Engineer: The target is a CdiI immunity protein domain-containing protein from Actinomycetes: MISEGLQDFLTSYCGADEDMAETRRIMQGEAGAYFAPWLKPELDAAIADQSVSPEQARYLMSRRFGNAEEVAEWLAGLRREWFG

The starting nanobody, numbered sequentially along its chain, is: QVQLQESGGGLVQAGGSLRLSCAASAAISDFNLMGWYRQAPGKERAAAAAAYGPGLTSAADSVKGRFTISRDNAKNTVYLQMNSLKPEDTAVYYCAALRRRGPRPLYWGQGTQVTVSS

Where does it sit?

Analyst: On a mostly helical surface, where the target's aromatic F9, Y13, Y34, F35 and W38 lie among the acidic D8, E18 and E30. All three nanobody CDR loops take part, along with framework residues such as Y37 and R45. The structures are computed, and every change in binding reflects how a model rates the interface, with nothing measured.

Engineer: What does the first trial, L33→Y/L98→I/R100→K, do?

Analyst: It scores below the start. The binder's L33 in CDR1 rests against the target's Y34 and F35, while in CDR3, L98 meets F35 and R100 forms a salt bridge with D8. The variant has no reliable pose, so its contacts are unknown and no single mutation can be blamed.

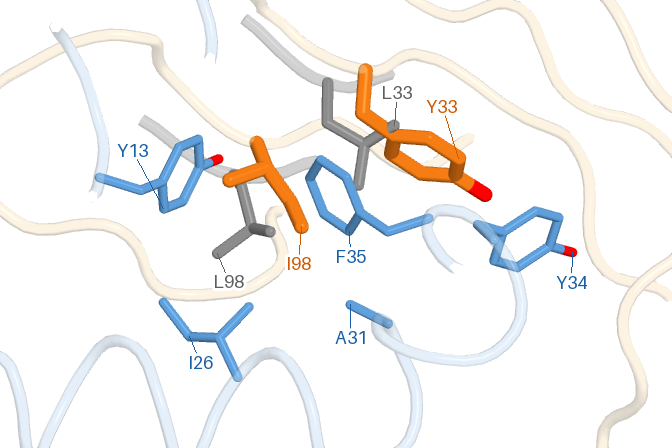
L98→I and L33→Y near target Y13, Y34 and F35, with old side chains gray, new ones orange and target residues blue. Throughout, dashed lines are the polar contacts of just the one model drawn; a bond that most other predictions lack is treated as absent in the text.

Engineer: And A50→T/L98→Y?

Analyst: The predicted effect is negative. Binder A50 in CDR2 lies against target Y34, and L98 against F35. Both replacements add bulk and a hydroxyl, which these hydrophobic contacts may not accommodate, though the model cannot place the variant with confidence.

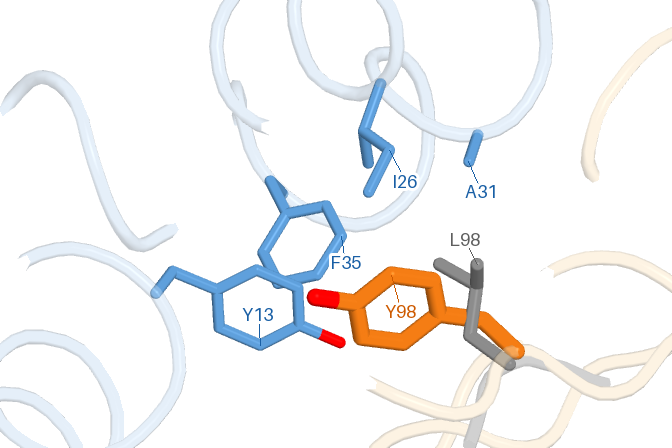
L98→Y, laid onto the earlier pose, near target Y13, I26 and F35.

Engineer: How about Y52→E/L98→Y/R100→K?

Analyst: That is a poorer predicted binder. Y52 in the binder's CDR2 nestles among target F9, Y13, F35 and W38 and hydrogen-bonds to D8. Glutamate would remove the ring and put negative charge near D8, but the pose is uncertain and the other mutations could contribute.

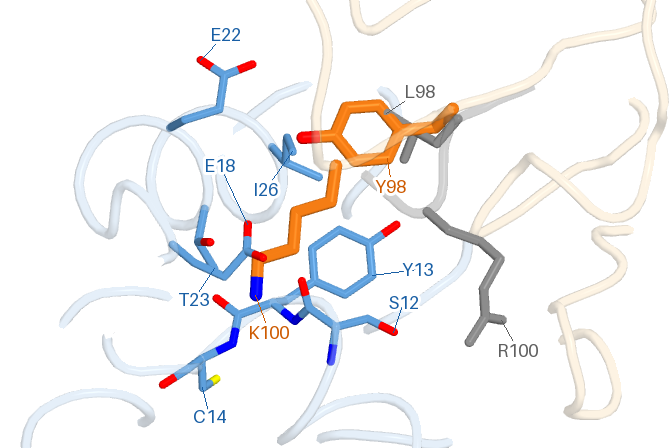
L98→Y and R100→K, laid onto the earlier pose, near target S12, Y13 and I26.

Engineer: What happens with L33→F/G35→Y/R99→Y?

Analyst: It is less likely to bind, by the model. Binder L33 already contacts target Y34 and F35, while G35 in CDR1 only grazes Y34 and R99 in CDR3 grazes Y13. The added rings may crowd this surface, although there is no dependable structure to show it.

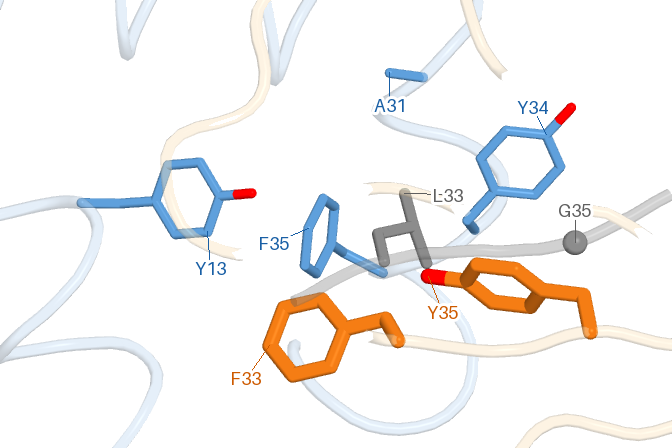
L33→F and G35→Y beside target Y34 and F35.

Engineer: What about R104→V alone?

Analyst: It is expected to reduce affinity. Binder R104 in CDR3 lies along target Y13, hydrogen-bonds to the S12 backbone and pairs with E18. No clear pose emerges, but valine plausibly lacks both the reach and the charge for that role.

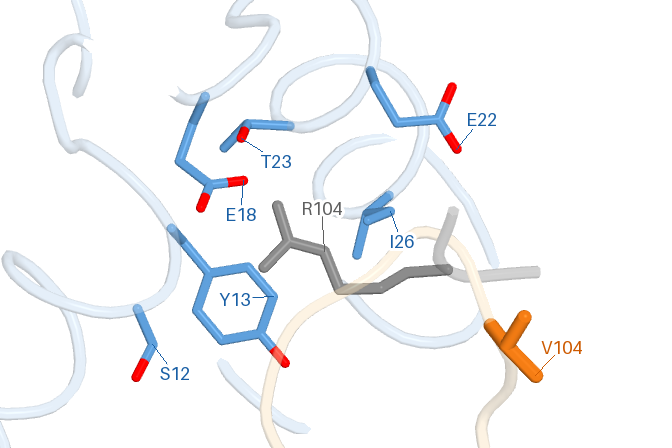
R104→V near target S12, Y13 and E18.

Engineer: And Y52→F/R104→K?

Analyst: This scores below the start. Phenylalanine keeps the ring but lacks the hydroxyl for a hydrogen bond to target D8, while lysine keeps a charge suited to E18. With the placement unresolved, this trial cannot separate their effects.

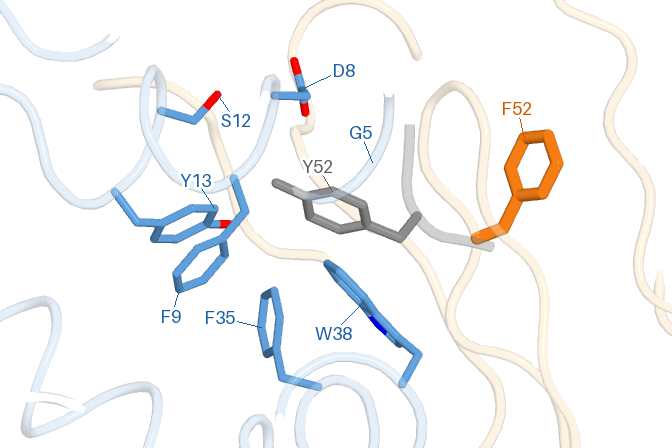
Y52→F, laid onto the earlier pose, among target D8, F9, F35 and W38.

Engineer: What does L33→Y do by itself?

Analyst: Its predicted effect is negative, so it could account for the first trial's decline. The model finds no convincing pose. I infer that leucine fits against target Y34 and F35 better than a larger, rigid ring.

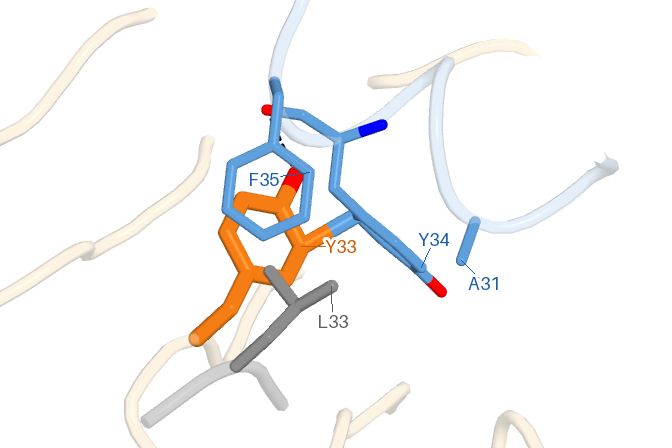
L33→Y beside target A31, Y34 and F35.

Engineer: And L98→Y by itself?

Analyst: It makes a poorer predicted binder, again without a trustworthy pose. The space beside target F35 may suit leucine's size and shape. Every combination so far that replaces L98 also falls short, and the start remains the working design.

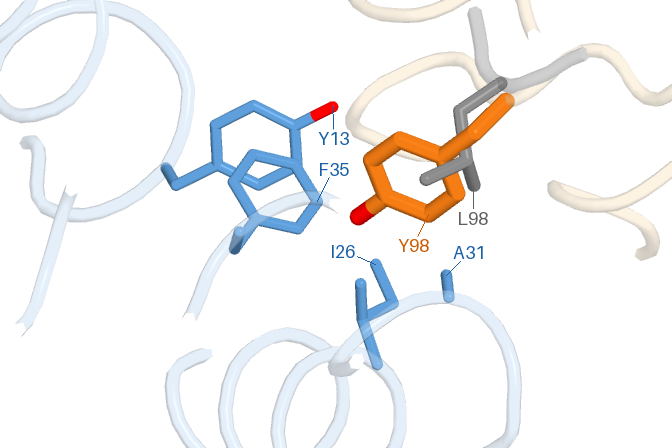
L98→Y, laid onto the earlier pose, near target I26, A31 and F35.

Engineer: How does R99→P/R104→K fare?

Analyst: It scores above the start and becomes the working design. Binder K104 keeps arginine's contacts with target S12, Y13 and E18, and adds contact with I26 and a backbone hydrogen bond with E22. P99 still only brushes Y13, and binder L106 loses contact with E30. Proline may stiffen CDR3, but neither mutation can take the credit alone. Lysine's presence here does cast suspicion on Y52→F in the earlier pair.

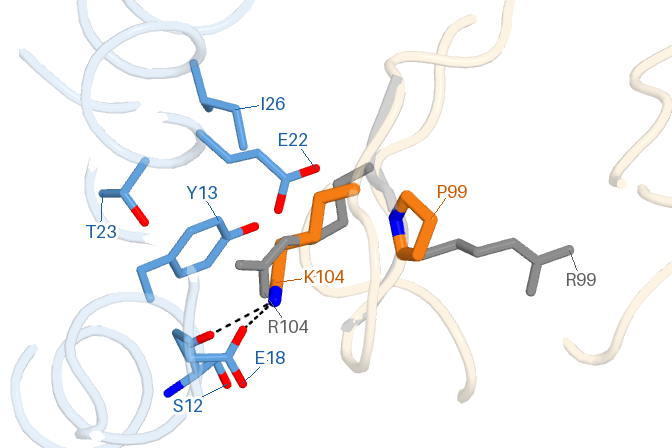
R104→K and R99→P near target Y13, E18, E22 and I26.

Engineer: From there, what does K104→V do?

Analyst: The variant is far less likely to bind, by the model, and cannot be placed reliably. Valine cannot replace lysine's salt bridge with target E18 or its side-chain hydrogen bond to S12. As with R104→V, this suggests a need for a long, positive side chain.

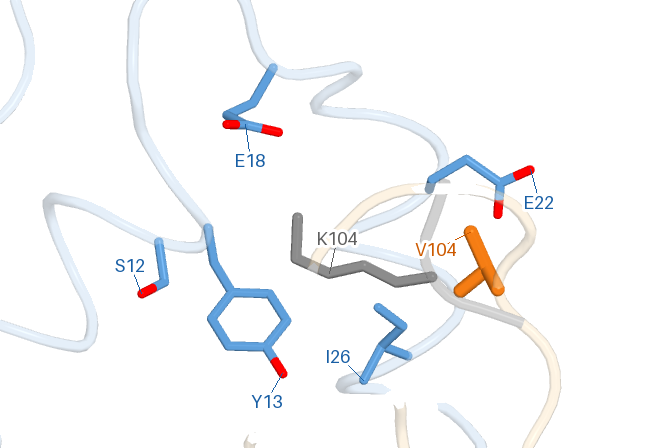
K104→V near target S12, Y13, E18 and I26.

Engineer: And Y52→D/K104→Q?

Analyst: It scores far below the working design. Aspartate removes the binder's ring from target Y13, F35 and W38 and may repel D8. Glutamine can hydrogen-bond but cannot form a salt bridge with E18. Either could matter, and the pose is too uncertain to tell.

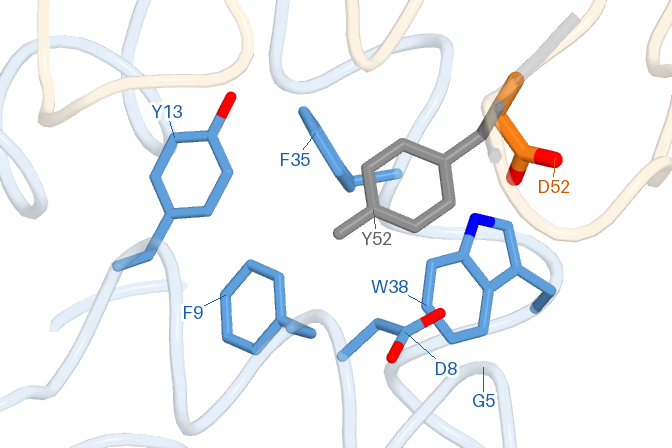
Y52→D among target D8, Y13, F35 and W38.

Engineer: What about L56→I in CDR2?

Analyst: It is expected to enhance affinity, and it is carried forward. Leucine contacts target W38, whereas isoleucine reaches both W38 and G5. Its different branching may fit more closely against the helix surface that glycine leaves open.

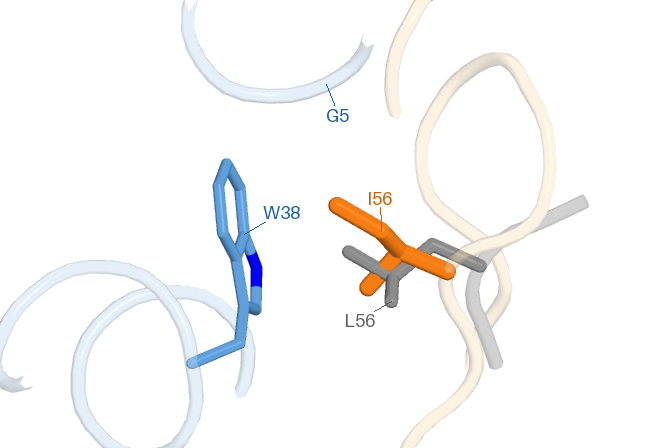
L56→I beside target G5 and W38.

Engineer: What comes of N32→I/I56→R/S58→T?

Analyst: A better predicted binder, which becomes the working design. In CDR1, binder N32 hydrogen-bonds to target D8 and S12 and touches Y13. Isoleucine trades those bonds for hydrophobic contact with F9, Y13 and F35. R56 gives up G5 but keeps W38, adding a hydrogen bond to S3 and a salt bridge with E42. T58 in CDR2 only skims Y34 and W38.

Elsewhere, binder Y52 leaves D8, F9 and Y13 for the ring and backbone of Y34, and P99 gains a backbone hydrogen bond to Y13. Both the hydrophobic fit and the new charge pair could help, but their shares are unknown.

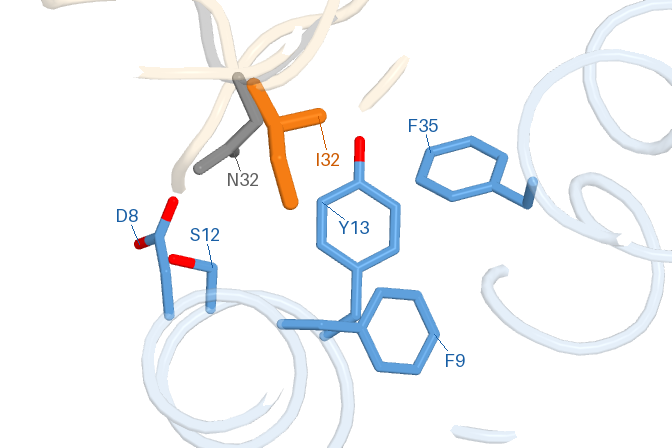
N32→I among target D8, F9, S12, Y13 and F35.

Engineer: And R56→W/K104→Y?

Analyst: The predicted effect is strongly negative. Binder W56 touches target S3 and E42 but loses the hydrogen bond, the salt bridge and the W38 contact. Y104 retains Y13 and I26, yet loses S12 and E22 and has only a hydrogen bond to E18. The framework's R45 also parts from E30. Losing these charge pairs on an acidic target probably explains much of the drop.

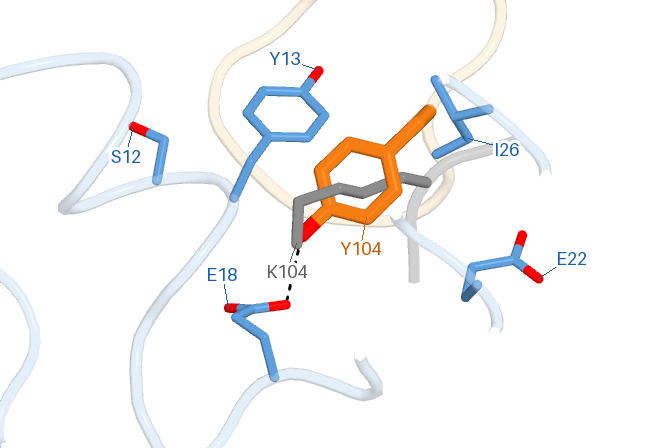
K104→Y near target Y13, E18, E22 and I26.

Engineer: How about A50→I/Y52→S/P103→R?

Analyst: It scores below the working design. Binder I50 still meets target Y34, and position 103 in CDR3 remains at the fringe of E22. S52 keeps the bond to the Y34 backbone and the F35 contact, and hydrogen-bonds to W38, but no longer packs against Y34 or W38. Binder L33 and W36 also lose their Y34 contacts, and Y37 its bond to A31. The missing ring or the bulkier 50 may loosen this region.

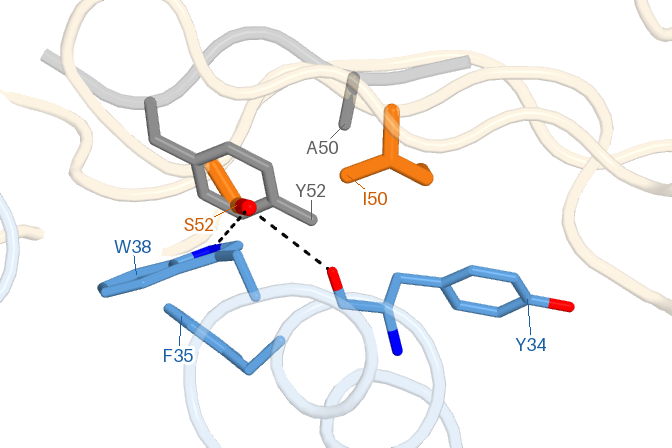
Y52→S and A50→I beside target Y34, F35 and W38.

Engineer: What does Y52→H do?

Analyst: It is more likely to bind, by the model, and is kept. Like tyrosine, histidine lies against target Y34, F35 and W38 and hydrogen-bonds to the Y34 backbone. The unchanged contacts don't explain the gain, though a smaller polar ring may fit more comfortably.

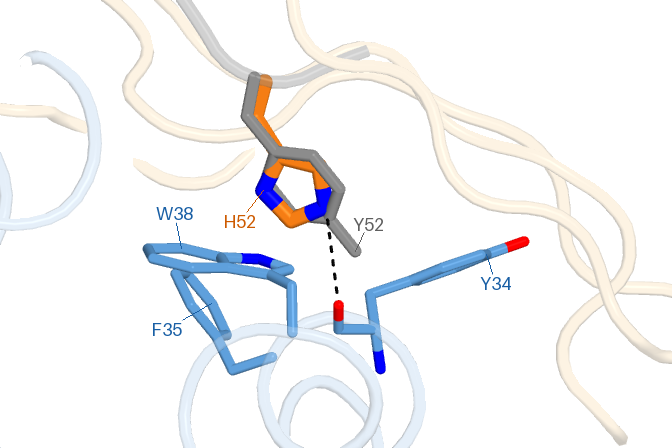
Y52→H among target Y34, F35 and W38.

Engineer: Which design is best overall?

Analyst: That one, carrying N32→I/Y52→H/L56→R/S58→T/R99→P/R104→K. It is a far better predicted binder than the start, with a confidently modelled interface. Its sequence is: QVQLQESGGGLVQAGGSLRLSCAASAAISDFILMGWYRQAPGKERAAAAAAHGPGRTTAADSVKGRFTISRDNAKNTVYLQMNSLKPEDTAVYYCAALPRRGPKPLYWGQGTQVTVSS

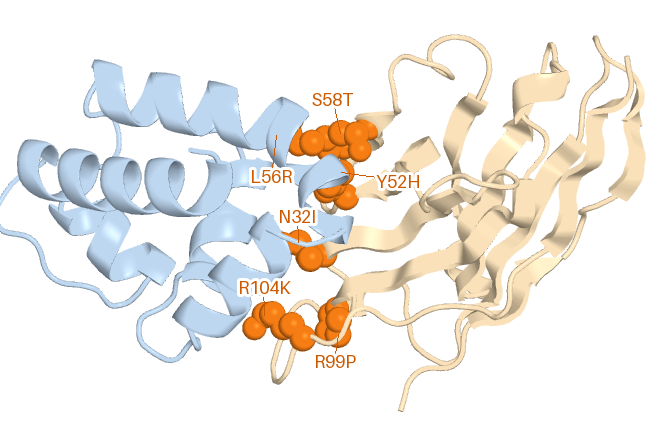
The final complex, with the target pale blue, the binder pale orange and side chains that differ from the start as orange spheres.

Engineer: So what does this target want from a binder?

Analyst: The predictions favor hydrophobic contact with its aromatic patch, bordered by positive charge. Binder I32, L33 and L98 supply aliphatic side chains around target F35, and position 52 does best with a polar ring, especially histidine. The binder's A50 and framework backbone sit against target Y34, while Y37 and W108 meet E30. Around the edge, binder K104 pairs with target E18, R56 with E42, R100 with D8 and R45 with E30.

The clearest things to avoid, by the model, are tyrosine at 33 or 98 and valine at 104. Acidic residues, serine or phenylalanine at 52, larger residues at 35 or 50, tryptophan at 56 and other neutral residues at 104 also look unfavorable, though they appear only alongside other mutations.